A nanobody against an Enterococcus UmuC domain protein

The surface this nanobody covers is a patchwork of short strands, loops and helix faces on a UmuC domain-containing protein from Enterococcus, with hydrophobic side chains set among polar ones. All structures and binding effects described here come from computation, and none has been measured in the laboratory.

Target: MDWNDNPKFIYEKEPSLDILCIDCKSFYSSVECVERGLNPLTTKLVVMSYPSDNPEERGSGLILASSPAAKKEYGISNVSRARDLPFPYPDDLIIAAPRMSYYMKKNMEINNVYRKYADENNHSVFSVDETFLDVTDSLKLYGCTTADELARIIQIDVCRTTGIYTTVGIGENCWLAKAALDLYM

Starting nanobody: QVQLQESGGGLVMTGGSLRLSCAVSGRFLDGFALAWFRQAPGKEREFVSGMIWRDGSTYSADSVKDRFTISRDKTKNTVYLQMNSLKPEDTAVYYCAAGFLSSSGGYSSRDMYIYWGQGTQVTVSS

Computed backbone of the complex, before any changes:
């Protein structure tokens, strides 16, 4: 049961904050595209884990991430396996092995961009691909009247700096920002 | 960085119980998934049970979900694996592992885990 069905959650009057929940789209596959000089949105790429180093176990690998183009073409979900892909693999589908150290380095680069817009106390890394920013006190500094305006600036900066596309949920607290993000996904 | 130290392994009779412990160094485990893997002789390292540190949610391989329970003690930064109703096929080196959370999931895959302990031997005799 998710938080939407929790009848004991009591809404009290809270400070009005401008919270961003920023997600990196299909993070592992996007990093693999960027590292290859390829467009993360149009390239068909999957990041696939093999449960063993034995190549005779074709079909058992877990798809850890899929680019939007591959997801659209093959109907891939987060629980898809190698056996759910066409075989032989299409010539335009890239199969990448996971490289978690690279994904951490990219996460650090992205979070360095976020530091321009929120100081340490207003910056919370939630996962390798999701970060919360409290930009309430930053709006005026960047000439913004709304969190939407600043979110757009941040998204452009991340993309230009790192090549990674993002999605943003906005809310008056972290819970609402996350909920907004999940609704746009 | 993160360091992991397993303990609690040993020899146990079929049907018996053991509790493994994994001491985790680090202050901000809220960004991590923690898991137990095992490796029997001649076999690949396989997922046993894991948890998301932040909220305590757990997930286990089907082969052990009725018998093994993963838990944590936040004050000691320790993850536990309670193993009940042990069988000879549970004999393996058990490894504690840690990896960063991701919206992509995949926490049953060994490739999600960056940090590994040295392992502790569990031997179940018939």

Numbering runs sequentially along each chain, without an antibody scheme. CDR3 supplies most of the starting interface, joined by R54 of CDR2. Each variant is built on and compared with the working design, the best one so far.

The first variant combines L101V and S104P in CDR3. L101 lies against target S127 and shares a backbone hydrogen bond with V128, while S104 grazes target Y28, L64 and D129. Predicted binding is greatly reduced, and no reliable complex emerges. Proline may distort the loop, though valine could also contribute.

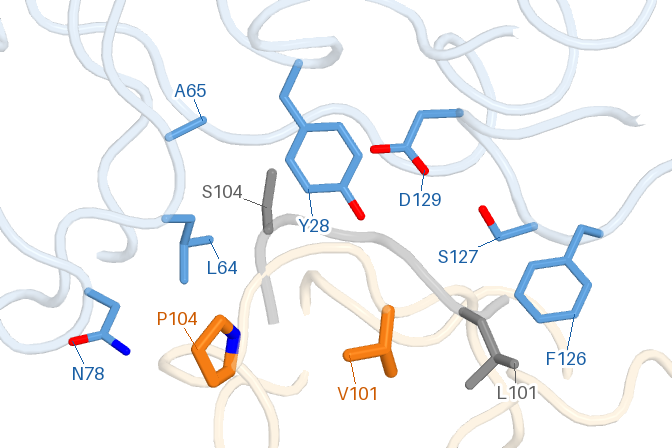
L101V and S104P near target Y28, S127 and D129, with old side chains gray, new ones orange and target residues blue. Each close-up shows one of several predicted models, with close polar atoms joined by dashes; the text goes by what most predictions agree on, which may be fewer bonds.

Next come R54M and S109H. R54 rests on target F126 and hydrogen-bonds to its backbone, and S109 in CDR3 hydrogen-bonds to target S49. The variant is predicted to bind far worse, with no dependable placement. Methionine cannot donate arginine's bond and histidine is much bulkier than serine, so either could be responsible.

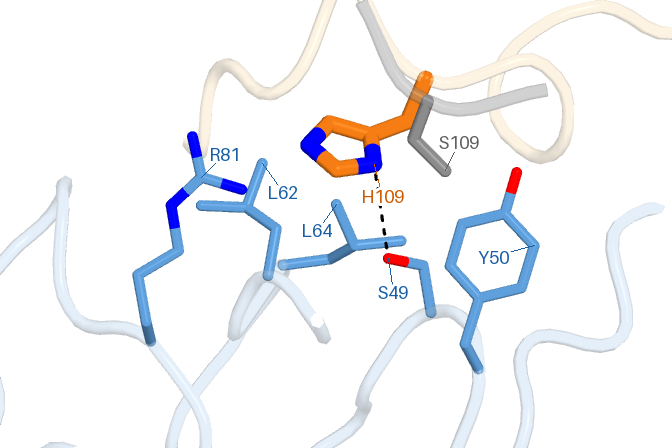
S109H beside target S49, Y50 and L62.

L101F enlarges the side chain against target S127, while G106E alters a CDR3 glycine that just brushes target L62. The pair is predicted to weaken binding severely, leaving the docking uncertain. The ring may crowd the strand, or the new charge may suit its leucine neighbor poorly.

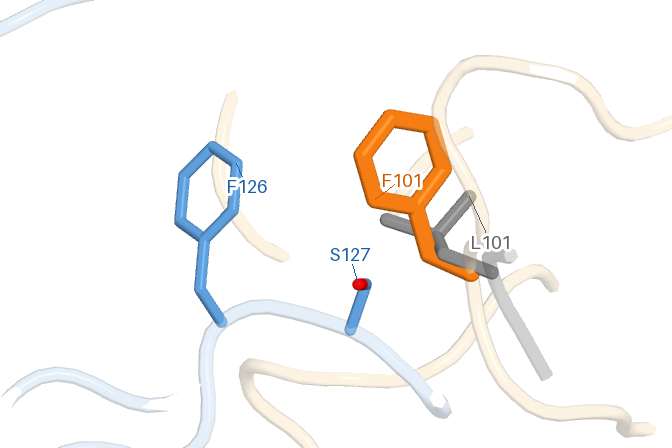
L101F beside target F126 and S127.

D111M replaces a CDR3 aspartate that hydrogen-bonds to target S49 and lies against both it and P98. This is a much poorer predicted binder, with no convincing complex. Hydrophobic bulk seems an inadequate substitute for a short hydrogen-bond acceptor.

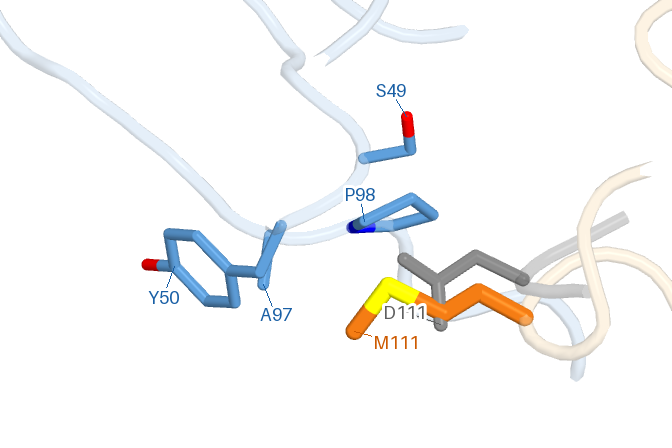
D111M near target S49, Y50 and P98.

D111H puts a ring in place of the same S49-bonded aspartate. Predicted binding is reduced. Histidine contacts target S49, Y50 and P98 but forms no hydrogen bond, suggesting, as with methionine, that the polar interaction is worth more than added surface.

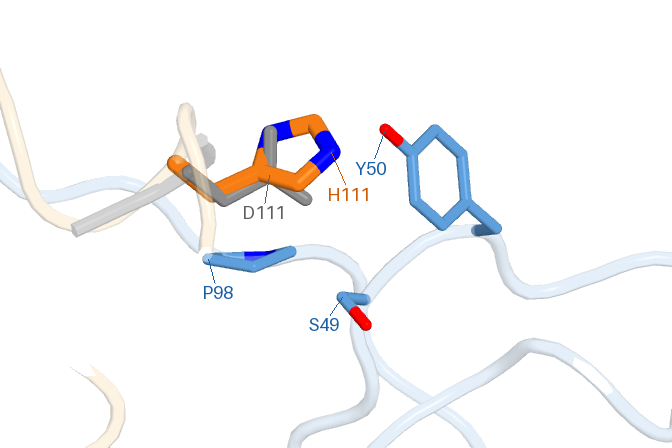
D111H with target S49, Y50 and P98.

G31R in CDR1 is paired with R110K in CDR3. The glycine only skims target F126, and the arginine target Y50. Predicted binding is improved, and this becomes the working design. R31 reaches target V125, K110 stays marginal at Y50, and binder I114 gains contact with target M104. The broader footprint plausibly helps, although the two replacements cannot be credited separately.

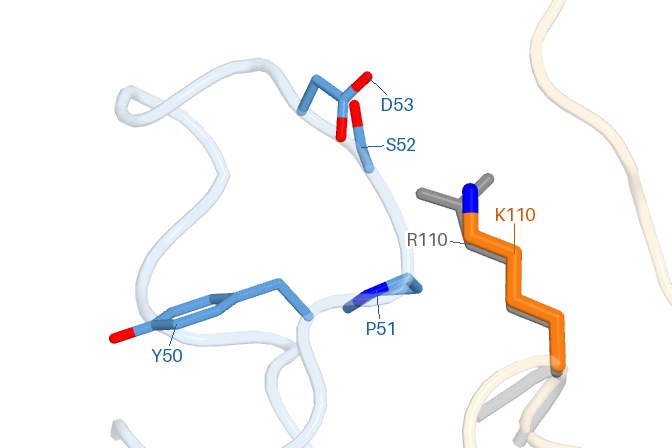
R110K near target Y50, P51 and D53.

G106H adds a side chain where glycine lightly touches target L62 and L64. It is predicted to strengthen binding and is carried forward. The histidine settles against both leucines, while binder M112 loses its contact with L64. The ring probably covers hydrophobic surface that glycine leaves open.

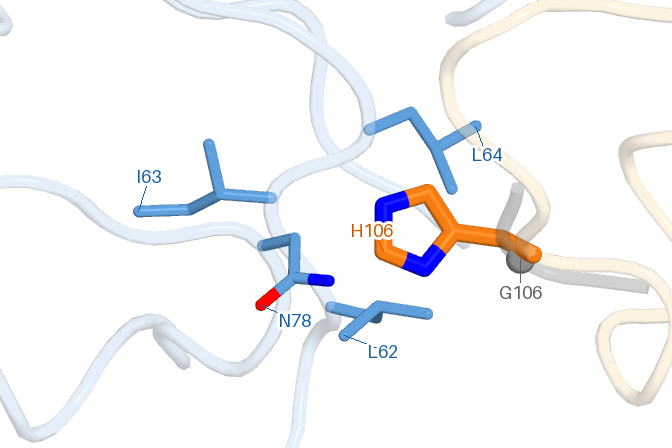
G106H with target L62, L64 and N78.

R31G removes the arginine lying on target V125, and M112L changes the CDR3 methionine against target Y28. The variant is predicted to bind worse. G31 has no lasting contact, L112 meets target Y28 and M100, and binder F100 loses target S127. Giving up V125 may matter, but the leucine could share the cost.

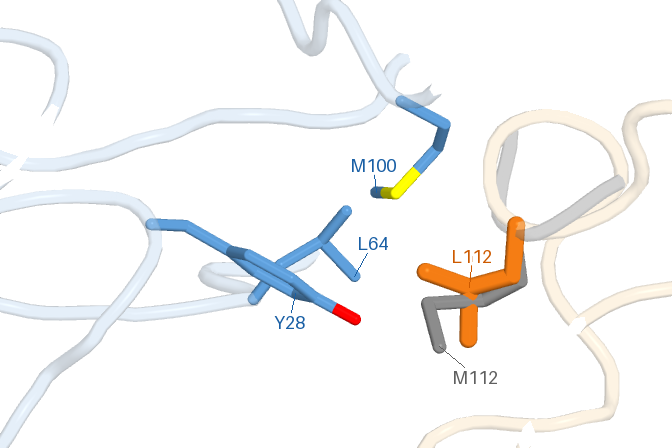
M112L among target Y28, L64 and M100.

H106V exchanges the ring on target L62 and L64 for a small branched side chain. Predicted binding is sharply reduced. Valine retains only L64, and binder F100 again loses target S127. Since glycine is tolerated here, lost coverage seems only part of the explanation, and branching near the backbone may also strain the loop.

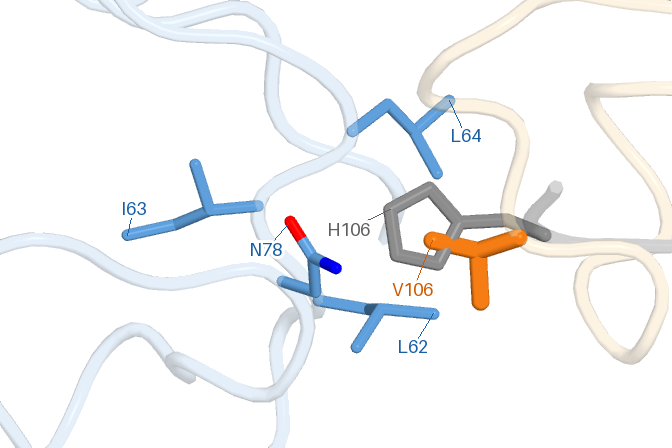
H106V near target L62, L64 and N78.

S103V and S104A change adjacent CDR3 serines. S103 hydrogen-bonds to target D129 through both backbone and side chain, and S104 sits loosely by target Y28 and L64. The result is a far poorer predicted binder whose position cannot be trusted. Burying an aspartate against valine could be costly, as could disturbing the loop at either serine.

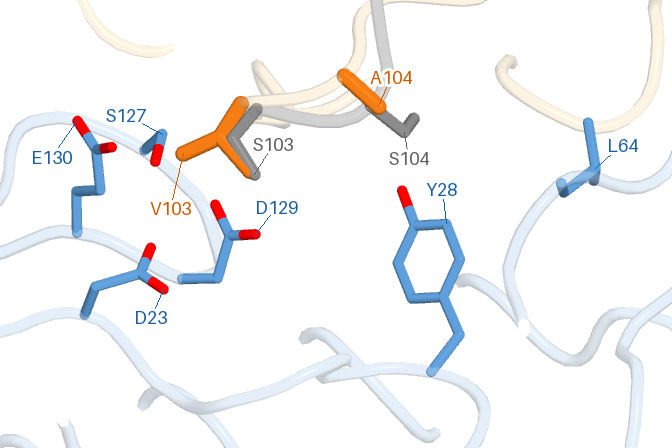
S103V and S104A, laid onto the earlier design's pose, near target Y28, L64 and D129.

F100L and I114E alter the hydrophobic part of CDR3. Binder F100 contacts target M104, N107, S127 and V128, and I114 lies on target M100 and M104. Together they are predicted to weaken binding. L100 touches target M100, M104 and V128, E114 keeps only M100, and binder S102 loses its hydrogen bond to target Y28. A smaller side chain and a charged one probably cover this methionine-rich face less well.

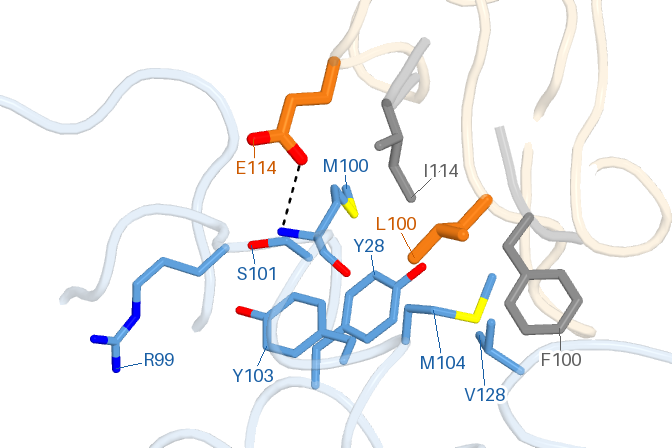
F100L and I114E near target M100, M104 and V128.

G99A and L101T follow. Binder G99 has no persistent target contact, while L101 still rests on target S127 and bonds to the V128 backbone. Predicted binding is improved, and both replacements enter the working design. A99 also stays clear of the target, and T101 keeps the backbone bond but gives up S127. The contacts do not explain the gain, though alanine might steady the loop.

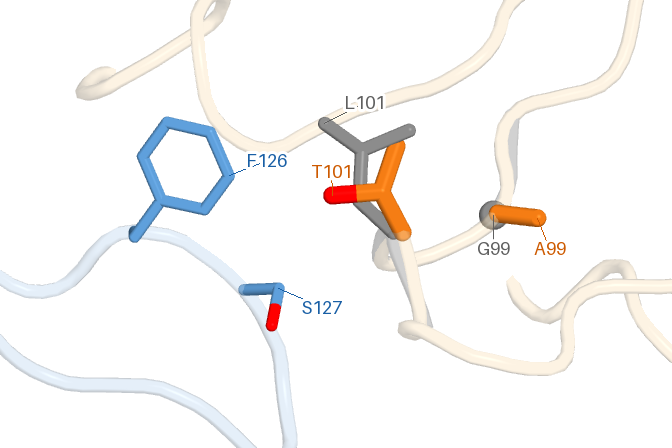
L101T and G99A, with target F126 and S127.

S103K lengthens the serine that hydrogen-bonds to target D129. Predicted binding is essentially unchanged, so serine stays. Lysine preserves the backbone bond, lies along target E130 and forms salt bridges with D23 and E130. Those gains may be offset by the lost side-chain bond to D129 and repulsion from nearby target K178.

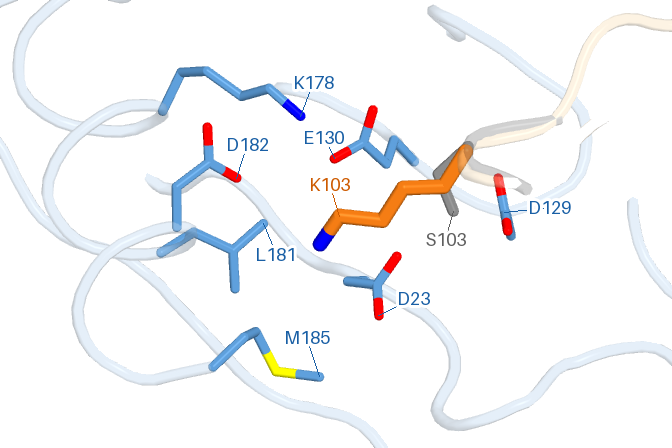
S103K among target D23, D129, E130 and K178.

S102N is combined with H106V. Binder S102 hydrogen-bonds to target Y28, and H106 now contacts target N78 as well as L62 and L64. The variant is predicted to bind much worse and finds no credible placement. H106V is already very damaging alone, so little can be concluded about asparagine.

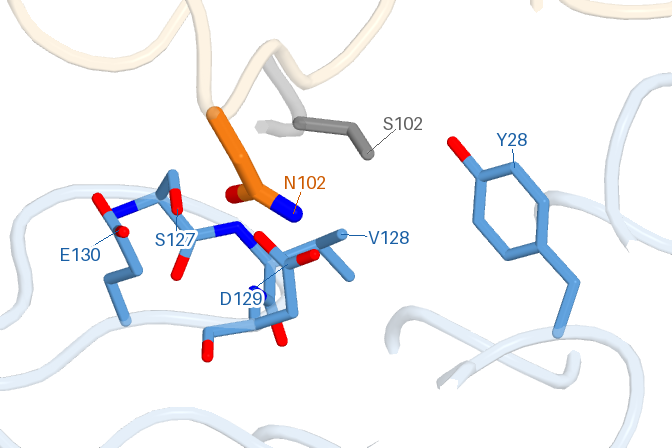
S102N, laid onto the earlier design's pose, near target Y28, V128 and D129.

T101L restores leucine where threonine makes the backbone bond to target V128. Predicted binding stays about the same, and threonine is retained. Leucine keeps that bond and regains target S127, so this side-chain contact appears dispensable. Because A99 is still present, the result points to G99A as the likelier source of the earlier gain.

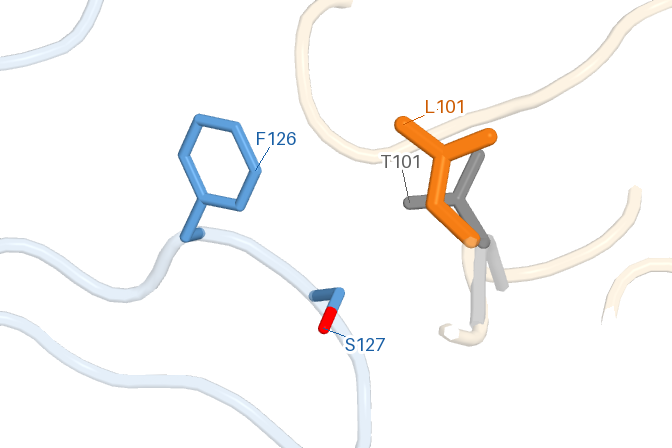
T101L beside target F126 and S127.

R31I replaces the CDR1 arginine on target V125. It is predicted to weaken binding greatly. Isoleucine still touches V125, but binder S109 loses its hydrogen bond to target S49. The local contacts do not account for so large an effect, and the branched residue may shift how the nanobody sits.

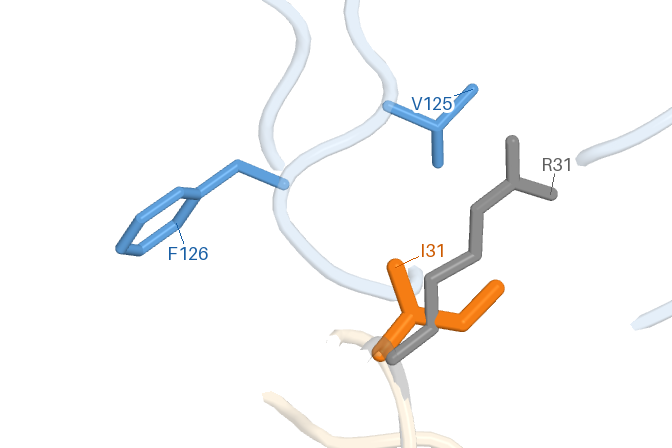
R31I beside target V125 and F126.

R54L and D111L change the arginine bonded to the target F126 backbone and the aspartate bonded to target S49. Predicted binding is drastically reduced, and the complex is poorly defined. Neither leucine side chain can hydrogen-bond, which fits the earlier losses at position 111 but leaves the share of R54 unresolved.

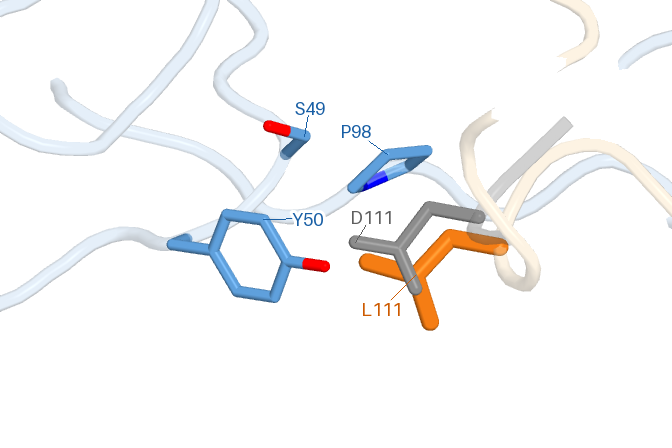
D111L near target S49, Y50 and P98.

The best design overall carries G31R, G99A, L101T, G106H and R110K. It is predicted to bind far better than the starting nanobody, and its interface is modelled with confidence.

Final nanobody: QVQLQESGGGLVMTGGSLRLSCAVSGRFLDRFALAWFRQAPGKEREFVSGMIWRDGSTYSADSVKDRFTISRDKTKNTVYLQMNSLKPEDTAVYYCAAAFTSSSGHYSSKDMYIYWGQGTQVTVSS

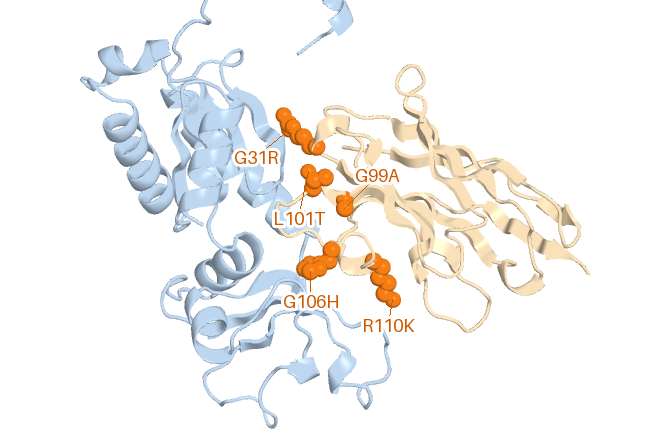
The final complex, with the target pale blue, the binder pale orange and side chains that differ from the start as orange spheres.

For this target, the predictions favor a CDR3 that combines hydrogen bonds with hydrophobic coverage. Binder position 101 pairs its backbone with target V128 and accepts threonine or leucine, with alanine preferred at 99. Position 103 bonds to target D129 and accepts serine or lysine. Aspartate at 111 is favored against target S49, and histidine at 106 over target L62 and L64. Binder F100, M112 and I114 cover the region around target Y28, M100 and M104, while S102 and S109 bond to target Y28 and S49. Outside CDR3, binder arginines 31 and 54 hold target V125 and F126. These hydrophobic residues, along with S102, S109 and R54, look worth keeping, although each is changed only alongside another replacement.

The clearest things the predictions advise against are methionine or histidine at binder position 111, valine at 106 and isoleucine at 31. Proline at 104 and glutamate near the hydrophobic patches are suspect on weaker evidence.